# Nanobody design against a LytTR family regulator from Rhodocytophaga rosea

The target was a LytTR family transcriptional regulator from Rhodocytophaga rosea, possibly a single domain of the full protein.

Target sequence: MLCLYSEEKETFVLTHDNKTYLIDLSLDKLAEQLPASLFFRANRKFIVAATIVNSMQADTYGKLLVHLKAHPKLPPNLTISRDKAPAFRQWLKR

Starting nanobody, numbered sequentially along the chain: QVQLQESGGGLVQAGGSLRLSCAASGNTLLILAMGWYRQAPGKERELVASISDDGRTDYADSVKGRFTISRDNAKNTVYLQMNSLKPEDTAVYYCAALKLIIIRGSGNPNAVKYYWGQGTQVTVSS

Folding the sequences together gives this model.
């Protein structure tokens, strides 16, 4: 499983075989149930697995620009807020 | 429904090795992780090792460096290689699978579920 994302008020699961599945739970509820060791709530639209993260870089304000693996249904990058950046770095180190 | 079948348990002398296997069958869609838990008499079931569908591993501190979890590339079978076994490793070892359940229109508030095997006994004699 690569990530979960919100689009048009619906929640989708993207899998390694490029399939998407619709699920009847919000990302907020899924974040409560998913193992935090395996998944990180990157922003309001995305919960990600570590495997889709290619690289990251900090800006001058402390936000992280996270470059994702190339995939037709994924944006090329995500932004992690300053407040979440330390947790994201620690989560990836595991 | 997912069925988990463990094998490979038994009796071994301290310092020895065993390899546990767990095969998953049935509806294996969206298994997020598989792993091993153990329960000694009079104790609670504890995590031993887990491996995610993307290959990340986690180990209990008491087994780090001695146990190795691995997965068949087909992703339906996991293994636990247990080396340098100690009497305190004696327990029933349970395979577990964590699955995301796709339920449309059910009103079910829980989408993440554990499935368990029946357990296999590991006994380490001194």
């Amino acid at each position: 499983m690569l990530c979960l994302y919100s689009e048009e008020k619906e929640t989708f699961v993207l899998t390694h075989d490029n399939k998407t599945y619709l699920i009847d739970l919000s990302l907020d509820k899924l974040a409560e149930q998913l193992p935090a060791s395996l998944f990180f709530r990157a922003n309001r639209k995305f919960i990600v697995a570590a495997t889709i993260v290619n690289s990251m870089q900090a800006d001058t304000y402390g936000k992280l620009l996270v470059h994702l693996k190339a995939h037709p249904k994924l944006p090329p990058n995500l932004t992690i807020s300053r407040d979440k950046a330390p947790a994201f770095r620690q989560w990836l180190k595991r | 429904q997912v069925q988990l079948q463990e094998s490979g348990g038994g009796l071994v002398q301290a310092g020895g090795s065993l390899r546990l296997s767990c095969a998953a069958s049935g509806n294996t869609l969206l298994i997020l992780a598989m792993g091993w838990y153990r329960q000694a008499p009079g104790k609670e079931r504890e995590l031993v090792a887990s491996i995610s569908d993307d290959g990340r591993t986690d180990y209990a501190d008491s087994v780090k460096g001695r146990f190795t979890i691995s997965r068949d590339n087909a992703k339906n079978t996991v293994y636990l290689q247990m080396n340098s076994l100690k009497p305190e490793d004696t327990a029933v070892y349970y395979c577990a699978a964590l699955k995301l359940i796709i339920i449309r229109g059910s009103g079910n508030p829980n989408a993440v579920k554990y499935y368990w095997g029946q357990g296999t006994q590991v006994t380490v004699s001194s």

The target site spanned strand residues such as Val13, Thr15, Tyr21 and Ala49, helix residues including Gln33, and loop residues including Met1, Asp24, Leu38 and Phe39. All structures and binding effects described here were inferred by computation, not observed in experiments. Each round mutated the reference, meaning the best design up to that point.

## Round 1: L30N

Binder Leu30, in CDR1, lay at the edge of contact with target Met1, Val13 and Thr15. Replacing it with asparagine gave a predicted loss. Asn30 only grazed Thr15, and neighbouring binder Leu29 lost its packing against target Tyr21. A polar amide probably suited this largely nonpolar patch poorly.

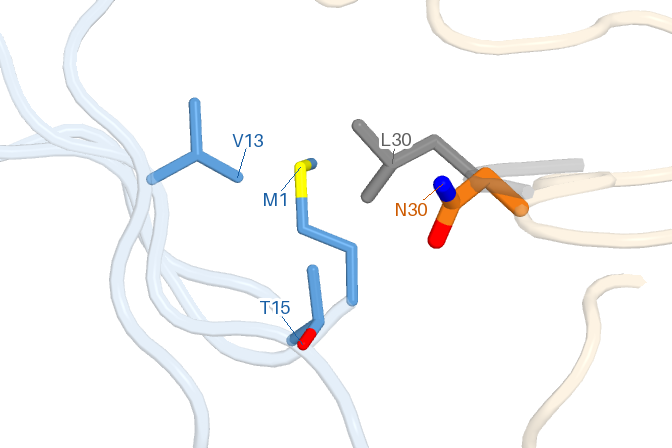
L30N near target Met1, Val13 and Thr15, with the old side chain in gray, the new one in orange and target residues in blue. Dashes in these pictures mark polar contacts in a single prediction; a bond that most other predictions lack is treated as absent in the text.

## Round 2: L32Q and R56Y

Binder Leu32 rested against target Met1 and Phe39. In CDR2, Arg56 touched target Ala50 and hydrogen-bonded to the Trp91 backbone, close to the like charge of Arg94. With both mutated, computed binding went down. No reliable pose emerged; placing glutamine against a hydrophobic surface was a plausible cost, but the mutations could not be separated.

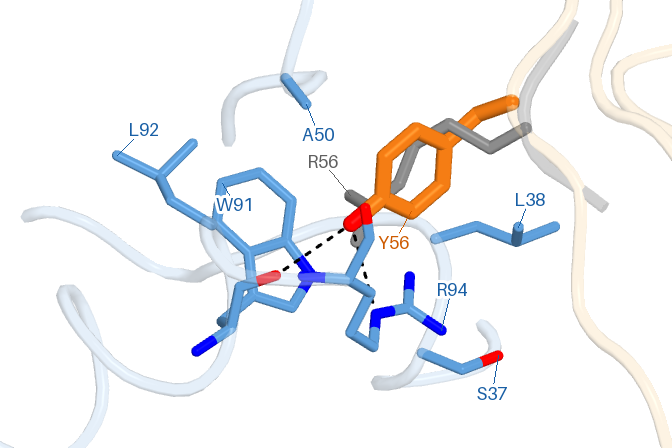
R56Y with target Ala50, Trp91 and Arg94.

## Round 3: L30F and A111I

This pair enlarged binder Leu30, beside target Val13, and CDR3 Ala111, whose backbone hydrogen-bonded to target Gln33. Predicted affinity was lower. The complex could not be modelled with confidence, so it remained unclear whether either larger side chain crowded the interface.

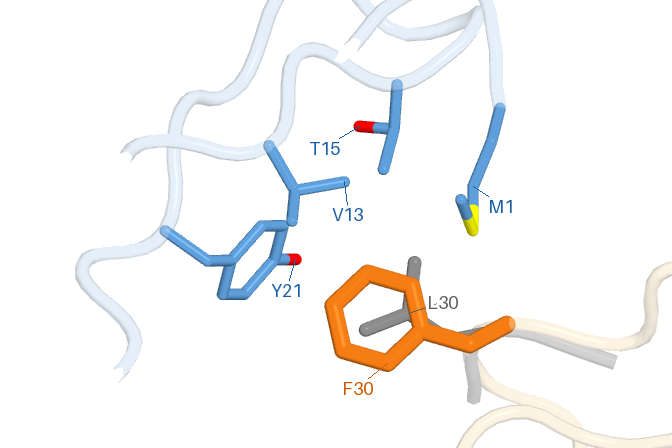
L30F with target Met1, Val13, Thr15 and Tyr21.

## Round 4: D53L, L100W and I103E

Binder Asp53 hydrogen-bonded to the backbone of target Met1, Leu100 packed against target Val13 and Ile23, and Ile103 brushed target Asp24. Mutating them together produced a large predicted loss. The pose was uncertain. Tryptophan may have been too bulky, or glutamate may have been repelled by Asp24, but neither idea was tested alone.

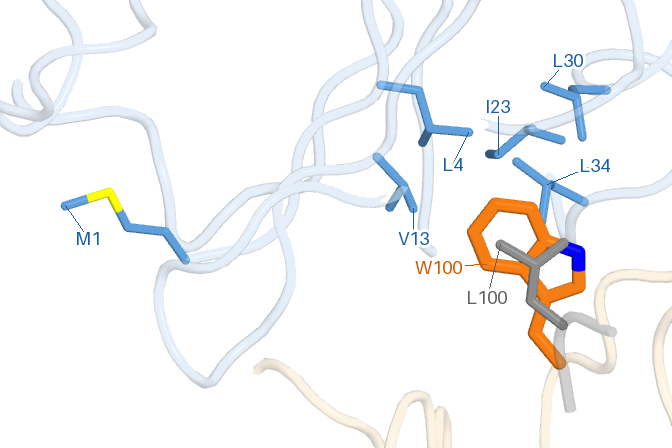
L100W among target Met1, Leu4, Val13 and Ile23.

## Round 5: D54N and I102F

Binder Asp54 lay against target Thr51, and Ile102 against target Tyr21. The two mutations together were predicted to be harmful. Asn54 nevertheless kept the Thr51 contact, and Phe102 reached target Ile23 as well as Tyr21. These contacts did not explain the loss.

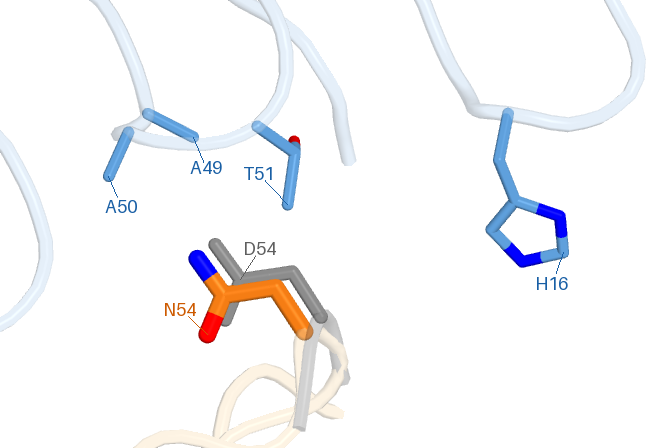
D54N with target His16, Ala49, Ala50 and Thr51.

## Round 6: L30Y

Tyrosine replaced binder Leu30, which lightly touched target Met1, Val13 and Thr15. Computed binding went down. There was no dependable pose to inspect, though a large ring with a polar hydroxyl may have been hard to accommodate on this patch.

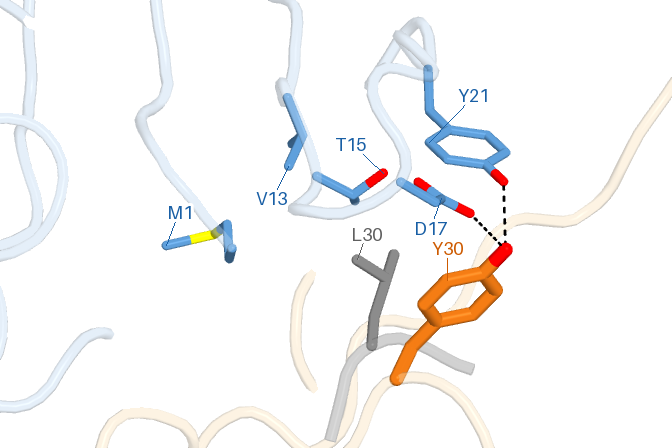
L30Y with target Met1, Val13, Thr15 and Tyr21.

## Round 7: L29V, L30N and D58L

Binder Leu29 leaned on target Tyr21, Leu30 sat near target Val13, and Asp58 formed a salt bridge with target Arg94. The combination brought a predicted loss. Its placement on the target was unresolved. L30N had already been unfavorable alone, so the result said little about shortening Leu29 or removing the charge of Asp58.

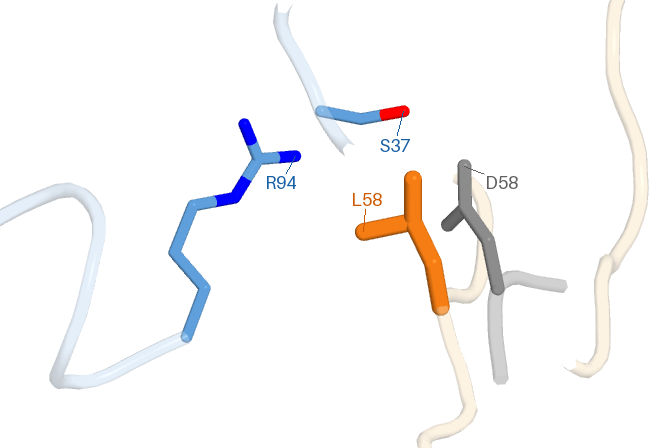
D58L with target Ser37 and Arg94.

## Round 8: L30F and I102G

Binder Leu30, near target Thr15, gained a ring, while Ile102 gave up the side chain that touched target Tyr21. The pair was predicted to be harmless, with no clear gain, and the reference stayed.

Phe30 packed against target Thr15 and Tyr21, and Gly102 made a backbone-to-backbone hydrogen bond with target Asp24. Binder Arg104 gained a salt bridge to target Glu10 and a backbone bond to Leu22. However, binder Leu29 left Tyr21, and Pro109 and Val112 lost their bonds to target Gln33. Phenylalanine may have filled space vacated by Ile102, with gains and losses roughly cancelling.

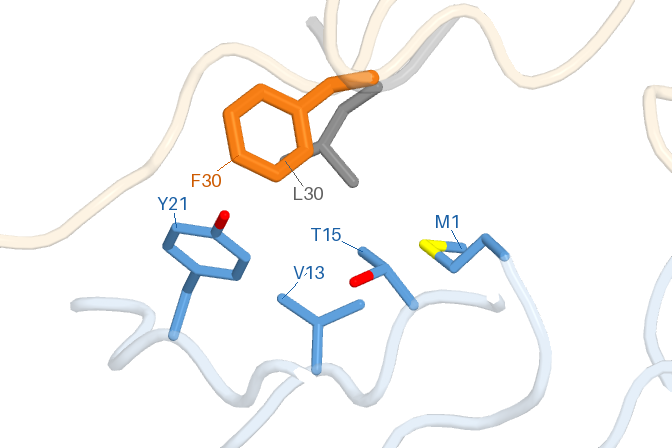
L30F with target Met1, Val13, Thr15 and Tyr21.

## Round 9: S52Q and R104V

Binder Ser52 sat against target Leu38, while Arg104 lay along target Leu22 and formed a salt bridge with Asp24. Predicted affinity was lower for the double mutant. No trustworthy pose was found. Valine could not supply the salt bridge, and glutamine may have been too long for the space beside Leu38.

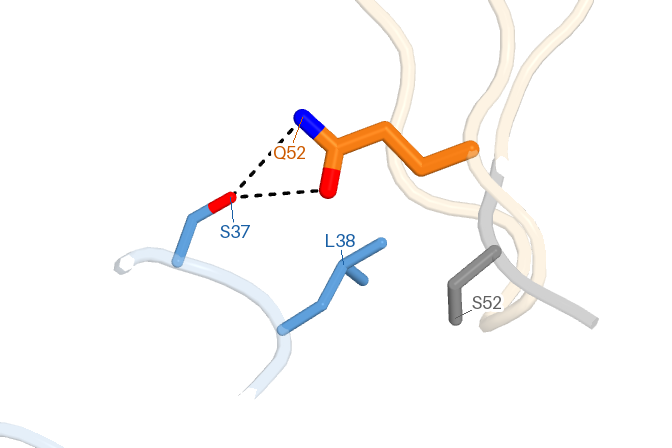
S52Q with target Ser37 and Leu38.

## Round 10: L32I, P109V and V112Y

Binder Leu32 contacted target Met1 and Phe39. Pro109 and Val112 both hydrogen-bonded to target Gln33 through their backbones, and Val112 also packed against Gln33 and Leu34. Changing all three was predicted to be harmful.

Ile32 preserved the leucine's contacts, but Val109 lost the hydrogen bond and merely grazed target Leu25. Tyr112 touched Gln33 and bonded to its backbone without reaching Leu34, and binder Leu100 lost target Ile23. The pattern suggested a less snug fit of CDR3.

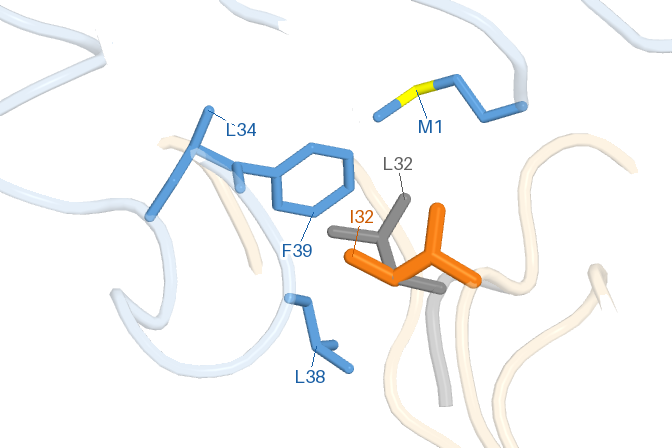
L32I with target Met1, Leu34, Leu38 and Phe39.

## Round 11: V112Q

Binder Val112, which packed against target Gln33 and Leu34 and bonded to Gln33 through its backbone, became glutamine. Computed binding went down sharply. The variant had no convincing pose. Taken with the tyrosine in round 10, this suggested that a compact, nonpolar side chain fitted best beside Leu34.

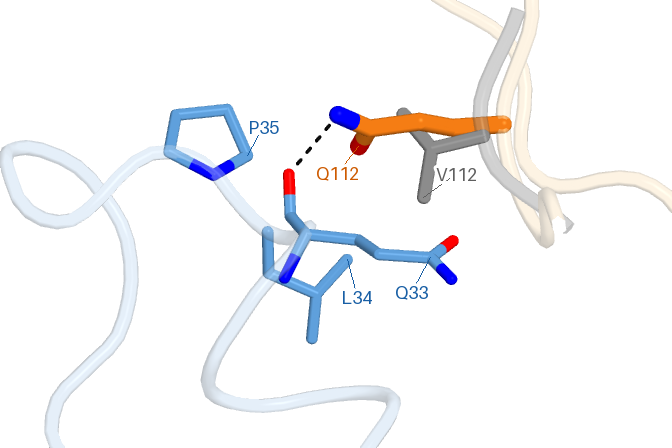
V112Q with target Gln33, Leu34 and Pro35.

## Round 12: L29S, L32I and D58N

These mutations altered binder Leu29 on target Tyr21, Leu32 on target Met1 and Phe39, and Asp58 opposite target Arg94. The result was a predicted loss. Without a reliable pose, the cause stayed open: serine offered little nonpolar surface to the tyrosine, and asparagine could not form a salt bridge.

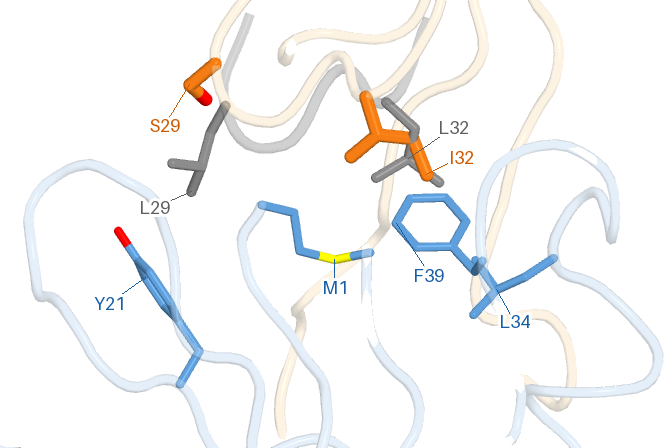
L32I and L29S with target Met1, Tyr21, Leu34 and Phe39.

## Round 13: R56F

Binder Arg56 contacted target Ala50 and the Trp91 backbone, with target Arg94 nearby. Phenylalanine here left predicted affinity about level and was not kept. Phe56 only skimmed Ala50, while binder Asp54 gained a hydrogen bond to target Thr51. That bond and relief from charge repulsion may have offset the lost arginine contacts.

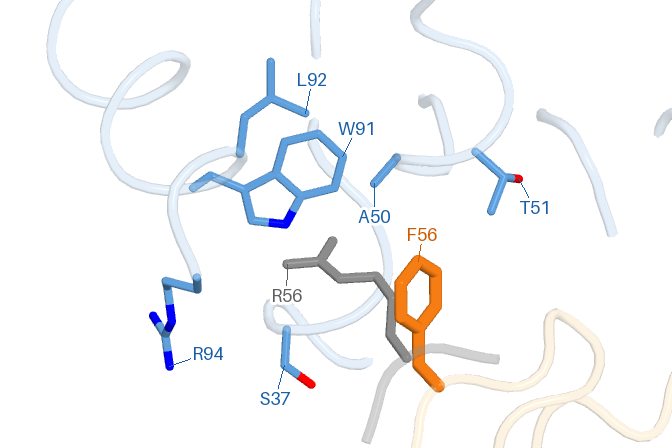
R56F with target Ala50, Thr51, Trp91 and Arg94.

## Round 14: I102L and G105L

Binder Ile102 rested on target Tyr21, and the backbone of Gly105 hydrogen-bonded to target Asp24. Leucine at both positions gave a predicted gain, and this design became the reference.

Leu102 packed against target Tyr21 and Ile23, whereas Leu105 made no persistent target contact. Phe102 had reached the same residues in round 5 without a predicted benefit, so touching Ile23 was not a sufficient explanation. Leucine's shape or a change in loop conformation may have mattered, but neither mutation was isolated.

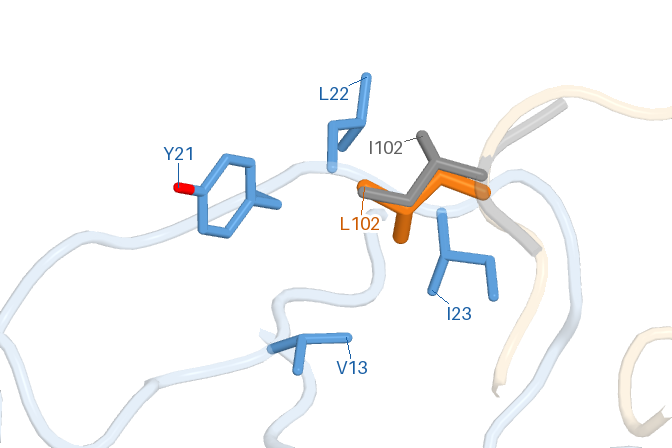
I102L with target Val13, Tyr21, Leu22 and Ile23.

## Round 15: L105F

Binder Leu105, which had no lasting contact with the target, became phenylalanine. Computed binding went up, and the mutation was carried forward. The backbone at 105 again hydrogen-bonded to target Asp24, and binder Ile103 gained a backbone-to-backbone bond with the same residue. Since the new contacts involved the main chain, the ring probably helped by influencing the shape of CDR3.

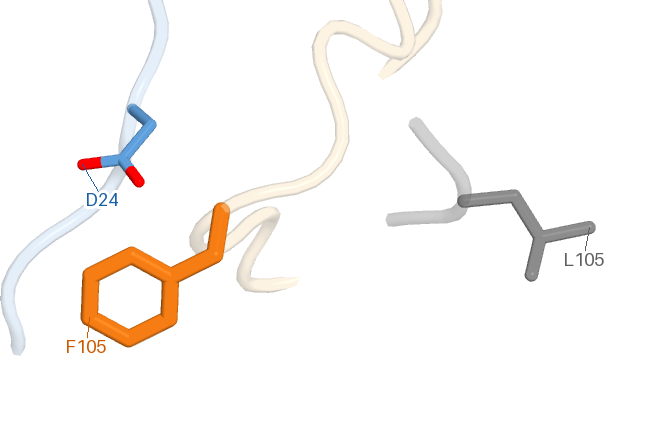
L105F beside target Asp24, with the old binder laid onto the new pose.

## Round 16: L32R, R104Y and N110Q

Binder Leu32 packed against target Met1 and Phe39, Arg104 lay on target Leu22 and paired with Asp24, and Asn110 brushed target Gln33. Predicted affinity was far lower after these mutations. No credible pose resulted. Putting a charge on the hydrophobic patch and removing the salt bridge were both likely costs, though their shares were unknown.

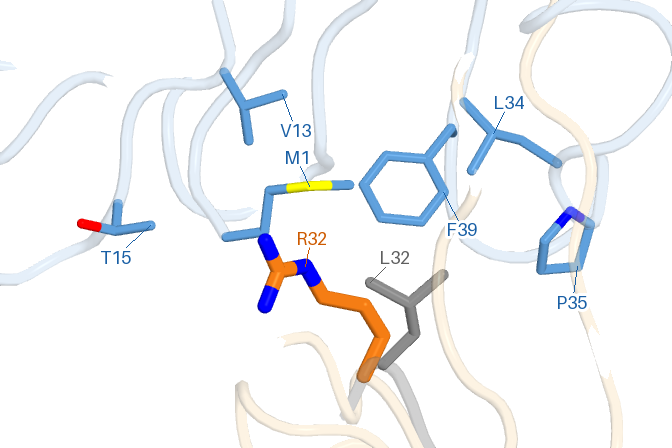
L32R near target Met1, Leu34, Pro35 and Phe39, with the variant laid onto the earlier design's pose.

## Round 17: L30D

In the current reference, binder Leu30 packed against target Met1 and Val13. Aspartate there was predicted to be very harmful. Asp30 kept only a faint contact with target Thr15. Binder Ile103 lost its bond to target Asp24, and Val112 lost its Gln33 bond and Leu34 packing, although Arg56 gained a bond to the target's Trp91 backbone. A carboxylate is costly to strip of water, and placing one on this nonpolar patch probably unsettled the wider interface.

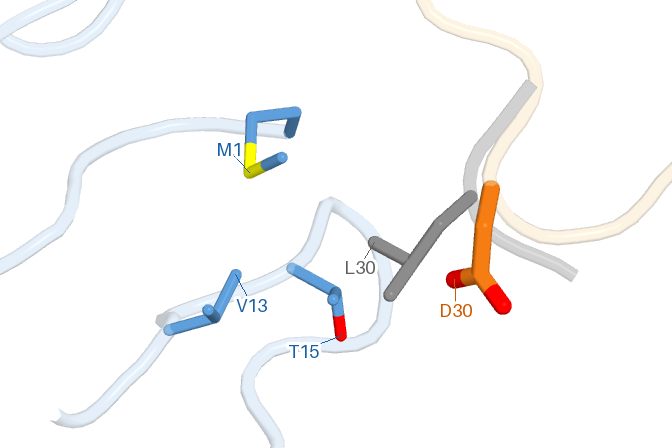
L30D with target Met1, Val13 and Thr15.

## Round 18: D53S and N110D

Binder Asp53 hydrogen-bonded to the backbone of target Met1, and Asn110 lay just within reach of target Gln33. Mutating both gave a predicted loss.

Ser53 made no stable contact, and Asp110 remained peripheral. Binder Asp54 left target Thr51, Ile103 lost its bond to target Asp24, and Arg104 shifted from target Leu22 to Leu25. Serine may have given up an interaction without replacing it, though the new charge at 110 could also have contributed.

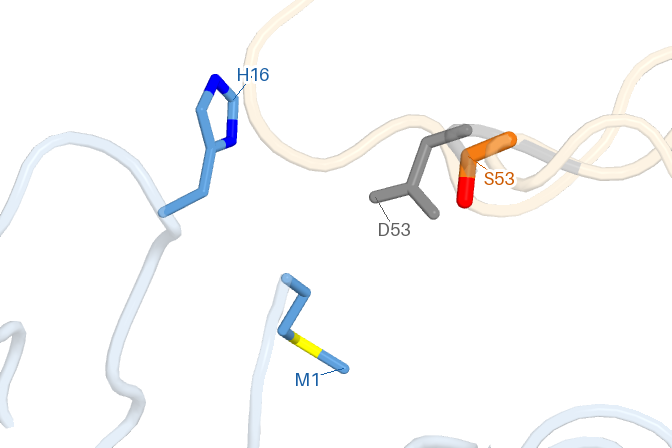
D53S with target Met1 and His16.

## Round 19: D53F, G107R and N110H

Binder Asp53 bonded to the target's Met1 backbone, Gly107 had no consistent target contact, and Asn110 grazed target Gln33. With all three replaced, predicted affinity was higher, and the variant became the reference.

Phe53 packed against target Leu38, Phe39 and Ala49, while Arg107 made no steady contact and His110 stayed marginal. Binder Leu102 gained target Val13, Asp54 lost target Thr51, and Leu100 lost target Met1 and Ile23. Burying the ring was the most plausible benefit, but no variant isolated it. Leucine at 53 had been part of a large predicted loss in round 4, where its companion mutations obscured its effect.

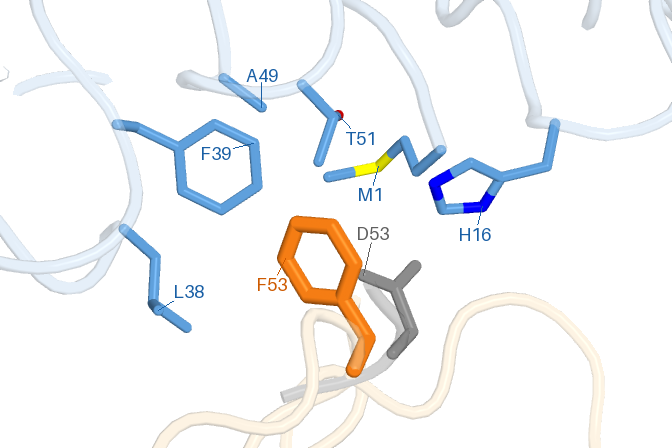
D53F with target Met1, Leu38, Phe39 and Ala49.

## The resulting design and what the target favors

The best design overall came from round 19 and differed from the start by D53F, I102L, G105F, G107R and N110H. Its predicted affinity was far higher than that of the starting nanobody, and its interface was modelled with confidence.

Final sequence: QVQLQESGGGLVQAGGSLRLSCAASGNTLLILAMGWYRQAPGKERELVASISFDGRTDYADSVKGRFTISRDNAKNTVYLQMNSLKPEDTAVYYCAALKLILIRFSRNPHAVKYYWGQGTQVTVSS

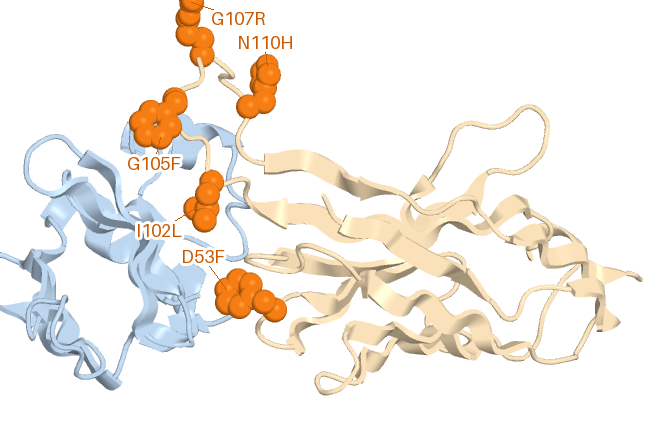
The whole final complex, with the target in pale blue, the binder in pale orange and side chains that differ from the start as orange spheres.

The predictions favored nonpolar side chains over the target's hydrophobic surface. Binder leucines at 29, 30, 100 and 102 together covered target Met1, Val13, Thr15 and Tyr21, while Leu32 and Leu98 met target Pro35, with Leu32 also on Phe39. In CDR2, the best design placed a small serine at 52 against target Leu38 and an aromatic ring at 53 against Leu38, Phe39 and Ala49. Position 56 tolerated either arginine or phenylalanine.

The favored polar contacts centered on target Asp24 and Gln33. Asp24 took a salt bridge from binder Arg104 and hydrogen bonds from the backbone at 103 and 105, where phenylalanine was preferred to leucine. Gln33 bonded to the binder backbone at 109, 111 and 112, with a compact valine at 112 also packing against target Leu34.

The clearest mutations to avoid, on these predictions, were asparagine, aspartate or tyrosine at binder position 30 and glutamine at 112. Polar or charged residues at 32 and removal of Arg104 also accompanied predicted losses, although only in combination with other mutations.